# A minibinder against a 4'-phosphopantetheinyl transferase domain

The target is a 4'-phosphopantetheinyl transferase domain-containing protein from Eubacteriales.

Target sequence: MKSKTKIYYMSFKSLNKSNLKQLKQNEKKYMRILYEYAFKDYSRDSMENDLQDMPTGRTEHISKSHSYGYVVIGISPQPIGCDIEKVRTDWTREDLKKRISFYLGSDSQLEVLNSLNPQRSAIIAWTRKESYFKVHQTRCVSKEFEIASLNETVCGKHMKFVSIQVDKDMILTCYIDIKSDVEWIQLRV

Starting binder sequence: MLTDEERVEQQELIIIRLAFEAGFNEDKAFEAGRKKFPEVPEADLERLFMAALKKAMHEGLYQ

A model of the two together, with the target as the first chain:
Amino acid sequence: MKSKTKIYYMSFKSLNKSNLKQLKQNEKKYMRILYEYAFKDYSRDSMENDLQDMPTGRTEHISKSHSYGYVVIGISPQPIGCDIEKVRTDWTREDLKKRISFYLGSDSQLEVLNSLNPQRSAIIAWTRKESYFKVHQTRCVSKEFEIASLNETVCGKHMKFVSIQVDKDMILTCYIDIKSDVEWIQLRV
Amino acid sequence: MLTDEERVEQQELIIIRLAFEAGFNEDKAFEAGRKKFPEVPEADLERLFMAALKKAMHEGLYQ
Repeated sequence: MKSKTKIYYMSFKSLNKSNLKQLKQNEKKYMRILYEYAFKDYSRDSMENDLQDMPTGRTEHISKSHSYGYVVIGISPQPIGCDIEKVRTDWTREDLKKRISFYLGSDSQLEVLNSLNPQRSAIIAWTRKESYFKVHQTRCVSKEFEIASLNETVCGKHMKFVSIQVDKDMILTCYIDIKSDVEWIQLRV
Repeated sequence: MLTDEERVEQQELIIIRLAFEAGFNEDKAFEAGRKKFPEVPEADLERLFMAALKKAMHEGLYQ
């Protein structure tokens, strides 16, 4: 029987068009809402006060992310990294070249620039690098990742990238055990 | 006096500058960062470098 990874996410952009300080305060508020929902069957006393880790007595792994009015919590029986980022259609080709030069090798840069949707490919590649880092605690300098597709992508013998596009402009990626299935759980307010 | 957040942001900006000076070569930039912050354990430097890359990706470039 395959293990299950649960990815909880929600948007609060439509609820609040306040300034940037309130946006950050809202990120903390909505991250707490996700955490409490994800662990609603657990004792309040066992919950982590600053949302950094699993409730006391649990052995699952947790990964968190937030970007552009989204918050994400991923929970898995095995190590997990997750990341959410916005596809930036406002980036010119020159903007894109400068940005990807910071985190992609030359061959991958060329693949992004020659892809059907370079802005999306750049963000897919970034979310994979960041989710990978959240598991391995090292930048993936010498690895090349498939970057033109949301397709499930095997990484080595034991891990894979699984991605979805949310609300047309967000990429949500998790880096998980190759045998794990993903359940995507969007909370609506 | 700098807060912890301000100190980390300054370190991130320094790493972005080092990356620019390295011609946006990640390996050269990381090595320059190791030399600039020799007191920082490698795991912490890796984390700082990833945070700097994220900042550069979001903001485009440093000045």

All structures and binding outcomes described here come from computation, and none has been measured.

## Around target residues F102, R139 and W126

Trial 1 makes F24A in the starting binder, the first template. F24, in the loop after helix 1, rests against the target's S101 and F102. Predicted binding is essentially unchanged, and the template stays. Alanine keeps only the S101 contact, so the ring's contact with F102 appears dispensable.

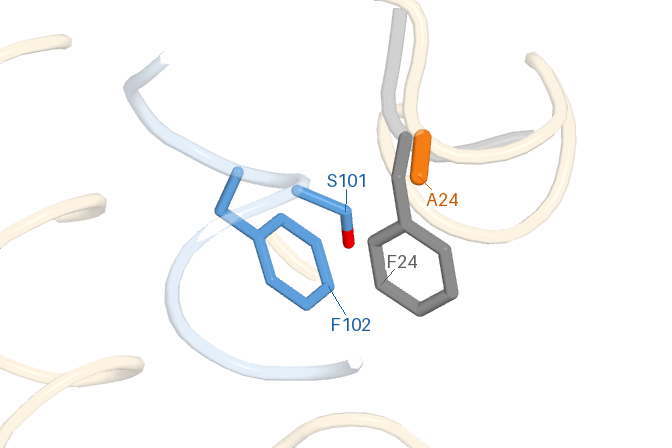
F24A beside target S101 and F102, with the old side chain in gray, the new one in orange and target residues in blue. These views use one predicted model apiece and draw its polar contacts as dashes; the discussion ignores those that don't recur across predictions.

Trial 2 combines F30Y/E46D/G60P. F30 in helix 2 lies against target R139, E46 in helix 3 forms a salt bridge with that arginine and hydrogen-bonds to target T138, and loop residue G60 grazes target R99. Computed binding goes down. The binder cannot be placed reliably, so no contacts explain the loss.

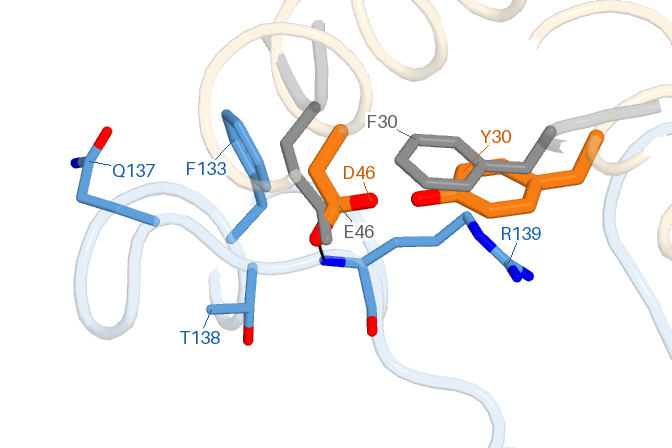
E46D and F30Y with target F133, Q137, T138 and R139.

Trial 3, M57A, shortens a helix 3 side chain that nestles against the target's W91 and W126. The change is predicted to destabilize the complex. Alanine keeps a backbone hydrogen bond to target R99 and meets target Y103, but reaches neither tryptophan. This aromatic patch probably favors a longer nonpolar side chain.

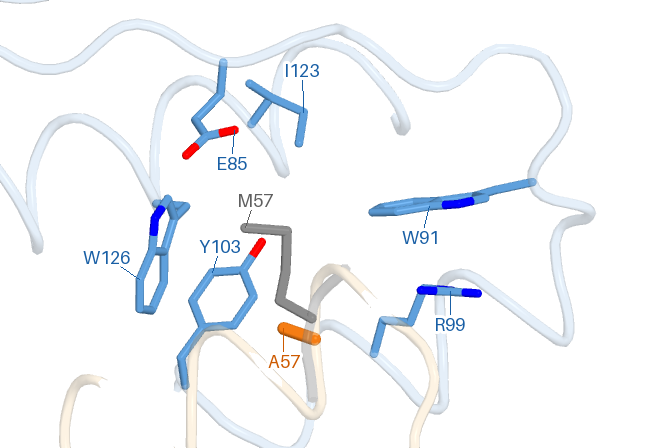
M57A among target W91, R99, Y103 and W126.

## Helix 1 and the adjoining loop

Trial 4 introduces A19Y in helix 1, where alanine sits against target F102. Predicted binding is improved, and this design becomes the template. The tyrosine only brushes F102, so its contacts do not account for the gain.

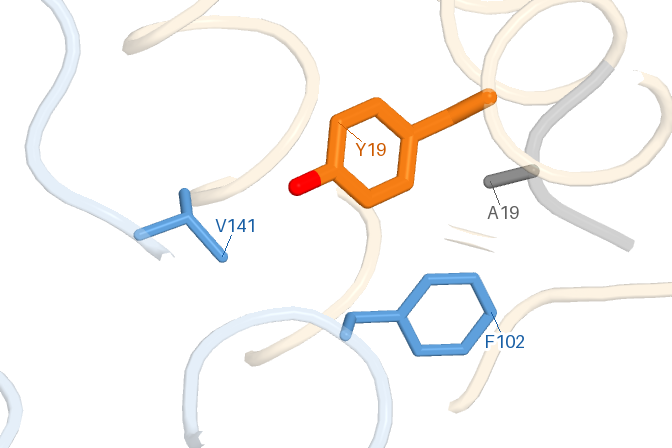
A19Y with target F102 and V141.

Trial 5 applies E12L/I15V/F24A. Helix 1 residues E12 and I15 have no lasting contact with the target, while F24 leans on target F102. Computed binding goes up, and all three changes are carried forward. L12 and V15 remain off the interface, and A24 hardly reaches it. The binder shifts, however: its F20 now meets target K98 and R99, and its E21 forms a salt bridge with K98, while M50 and A56 give up some packing. The new seating may explain the gain, but no single change can be credited.

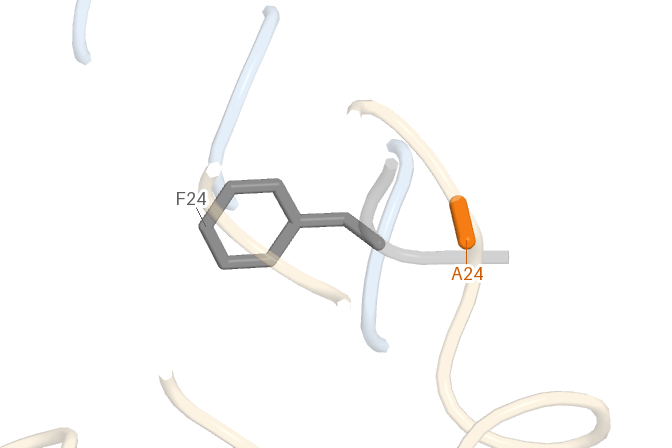
F24A, with the old binder laid onto the new pose and no target residue near enough to draw.

## Along helix 3

Trial 6 makes F49L, replacing a ring that lies against target R139. Predicted binding is sharply reduced. Leucine still touches the arginine, but the binder moves, parting its I16 from target F102 and its F20 from target K98 and R99. The larger, flat phenylalanine may support the orientation that lets helix 1 make those contacts.

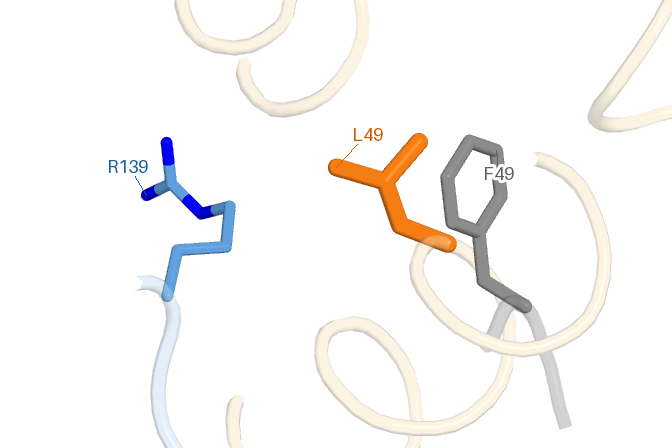
F49L beside target R139.

Trial 7, H58N, alters a residue that both touches and hydrogen-bonds to target E85. Computed binding stays about level, and the template keeps histidine. Asparagine only skims target S67, Y68 and E85, which suggests that the histidine's hydrogen bond adds little overall.

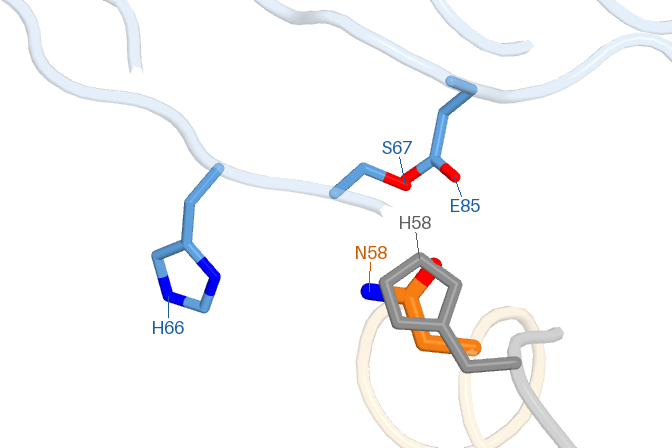
H58N with target H66, S67 and E85.

Trial 8 brings in R7K/M50Q/A56F. M50 lies against target F133 and R139, whereas neither A56 nor helix 1 residue R7 contacts the target consistently. The design is superior by the score and becomes the template. Q50 hydrogen-bonds to target E130 while still touching F133, F56 reaches target R99, and K7 stays clear. An amide donating to a carboxylate and a ring lying against arginine are both plausible benefits, but the trial does not separate them.

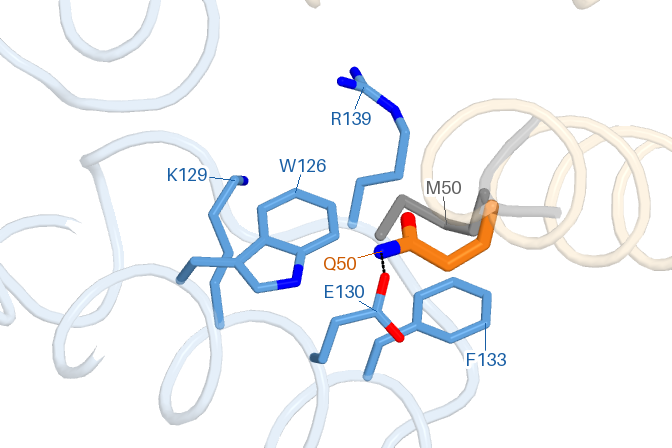
M50Q among target W126, K129, E130, F133 and R139.

## The R139 loop and the aromatic patch

Trial 9 tests N25S/E46D/E59R. Loop residue N25 grazes target S101 and F102, and E46 touches target F133 and hydrogen-bonds to the backbone of target R139. Just past helix 3, the backbone of E59 bonds to target R88. Computed binding goes down steeply. Both hydrogen bonds disappear, and all three new residues make only glancing contact. Aspartate may be too short for its partner, and the new arginine may be unwelcome beside the positively charged R88.

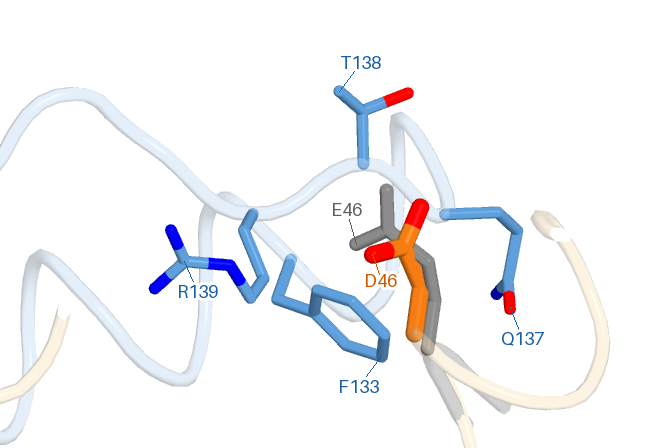
E46D with target F133, Q137, T138 and R139.

Trial 10, N25S/E46D/M57I, repeats two of those changes and also replaces the methionine lying against target W91, Y103 and W126. The result is inferior by the score. D46 touches target F133 and R139 without the hydrogen bond, and I57 loses W91. Shorter reach at either position could be responsible.

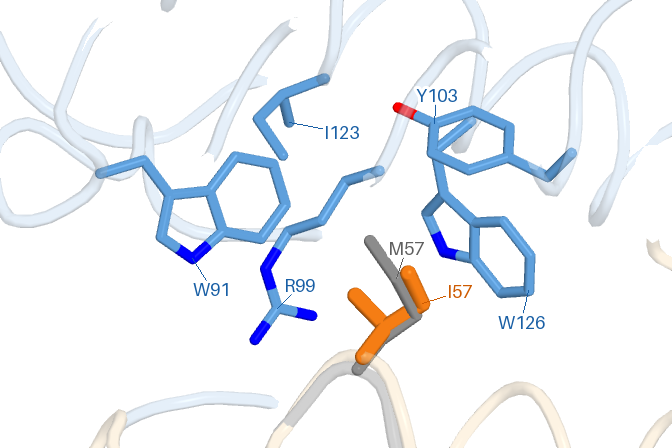
M57I among target W91, Y103, I123 and W126.

Trial 11 joins L13Q/F30Y/M57I. L13 in helix 1 has no regular target partner, F30 rests on target R139, and M57 occupies the aromatic patch. Together the changes are predicted to destabilize the complex greatly. No dependable binding geometry emerges, leaving the cause open. Both designs containing F30Y behave this way, which casts suspicion on the added hydroxyl without isolating it.

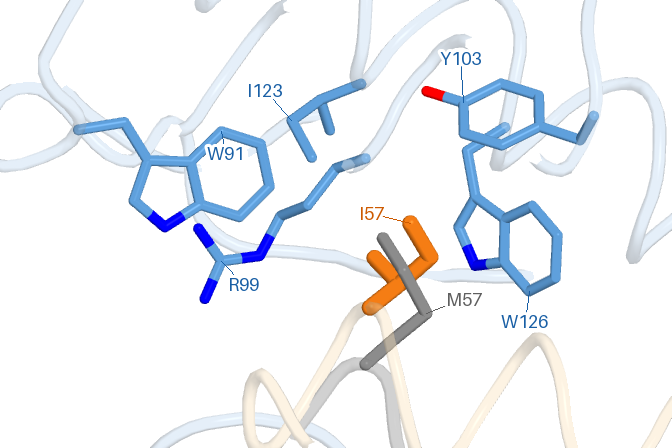
M57I with target W91, R99, Y103, I123 and W126.

Trial 12 makes F20W/L53I/M57W. F20 contacts target K98, R99 and F102, L53 in helix 3 spans target F102 and W126, and M57 sits in the aromatic patch. Predicted binding is greatly reduced. W20 and I53 keep the same partners, and W57 adds target I123 and a hydrogen bond to target E85. However, its backbone bond to target R88 is lost, as is the salt bridge from binder E21 to K98. The bulky tryptophans may disturb the surrounding fit, although branching at position 53 could also contribute.

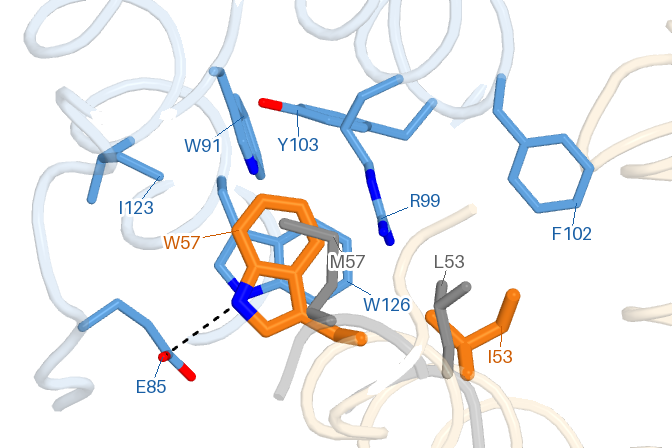
M57W and L53I among target E85, W91, F102, Y103, I123 and W126.

## The binder's tail and neighboring helix 3

Trial 13 applies F30A/L61I/Y62I. F30 lies on target R139. In the tail, L61 contacts target Y68, K86 and R88, while Y62 touches target L20 and Y68 and hydrogen-bonds to the Y68 backbone. The design is far inferior by the score. Neither isoleucine holds onto the target, and A30 scarcely reaches R139, which now has the like-charged binder R34 nearby. Losing the tail's contacts, the ring's packing or both probably explains the drop.

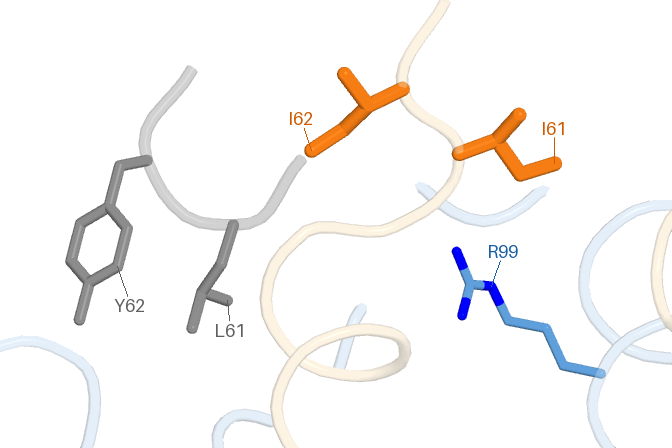
Y62I and L61I with target R99, the old binder laid onto the new pose.

Trial 14 tries N25S/Q50M/M57L. N25 lightly touches target S101 and F102, Q50 hydrogen-bonds to target E130, and M57 meets target W91, Y103 and W126. Predicted binding is about unchanged, so the template stands. M50 trades the hydrogen bond for contact with target R139, suggesting that glutamine is not essential. L57 gives up Y103 but keeps both tryptophans, unlike alanine or isoleucine, and does so without tryptophan's bulk. That may be why it is tolerated.

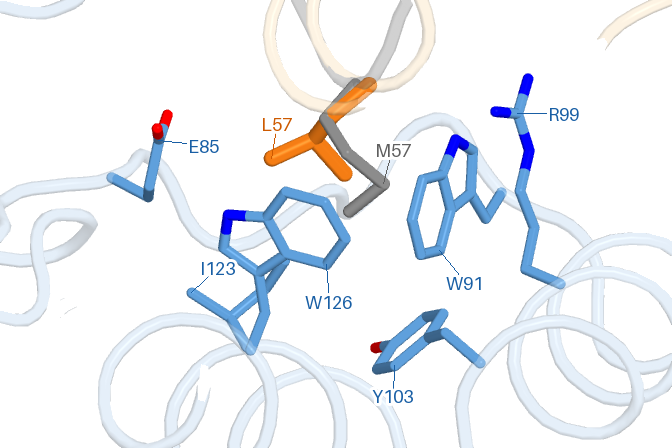
M57L among target E85, W91, Y103 and W126.

## The acidic end of helix 2

Trial 15 combines E26I/D27Y/Q50H. E26 forms salt bridges with target K129 and R139 and a backbone hydrogen bond with target F102. D27 also pairs with R139, and Q50 bonds to target E130. Computed binding goes down by a wide margin. H50 preserves the E130 bond, and Y27 finds hydrogen bonds to target G105 and E144, but the salt bridges vanish and I26 merely touches F102. The binder also shifts, costing I16 and F20 contacts. The likeliest reading is that this basic patch needs acidic partners, though no change is tested alone.

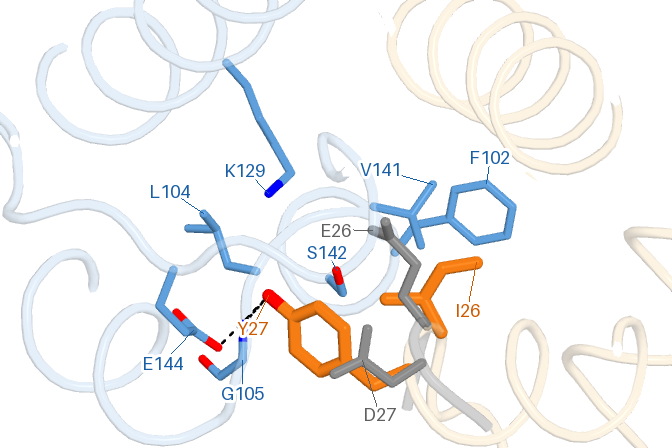
D27Y and E26I with target F102, G105, K129, V141, S142 and E144, the old binder laid onto the new pose.

## The whole interface

The best design is the template from trial 8. It carries R7K/E12L/I15V/A19Y/F24A/M50Q/A56F, has a confidently modelled interface, and shows far better predicted binding than the starting binder.

Its sequence: MLTDEEKVEQQLLIVIRLYFEAGANEDKAFEAGRKKFPEVPEADLERLFQAALKKFMHEGLYQ

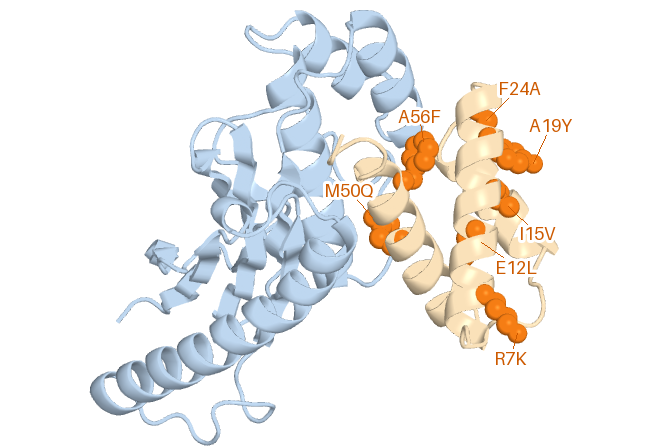
The final complex, with the target in pale blue, the binder in pale orange and side chains that differ from the start as orange spheres.

Around the target's K129 and R139, the predictions favor acidic binder residues at 26 and 27, glutamate at 46, and phenylalanine at 30 and 49. Across the target's aromatic residues W91, F102, Y103 and W126, they favor medium-sized nonpolar side chains: isoleucine at 16, leucine at 53, and methionine or leucine at 57. Target K98 and R99 are met by phenylalanines at binder positions 20 and 56 and glutamate at 21, while binder L61 and Y62 hold the tail against target Y68. Tyrosine at 19 is favored for reasons the contacts leave unclear, and positions 24, 50 and 58 allow some latitude.

The predictions argue most directly against alanine at 57 and leucine at 49, each tested alone. Evidence from combined changes also counsels against removing the helix 2 acids, shortening E46, replacing F30, placing arginine at 59, putting isoleucines in the tail, or crowding positions 20 and 57 with tryptophan.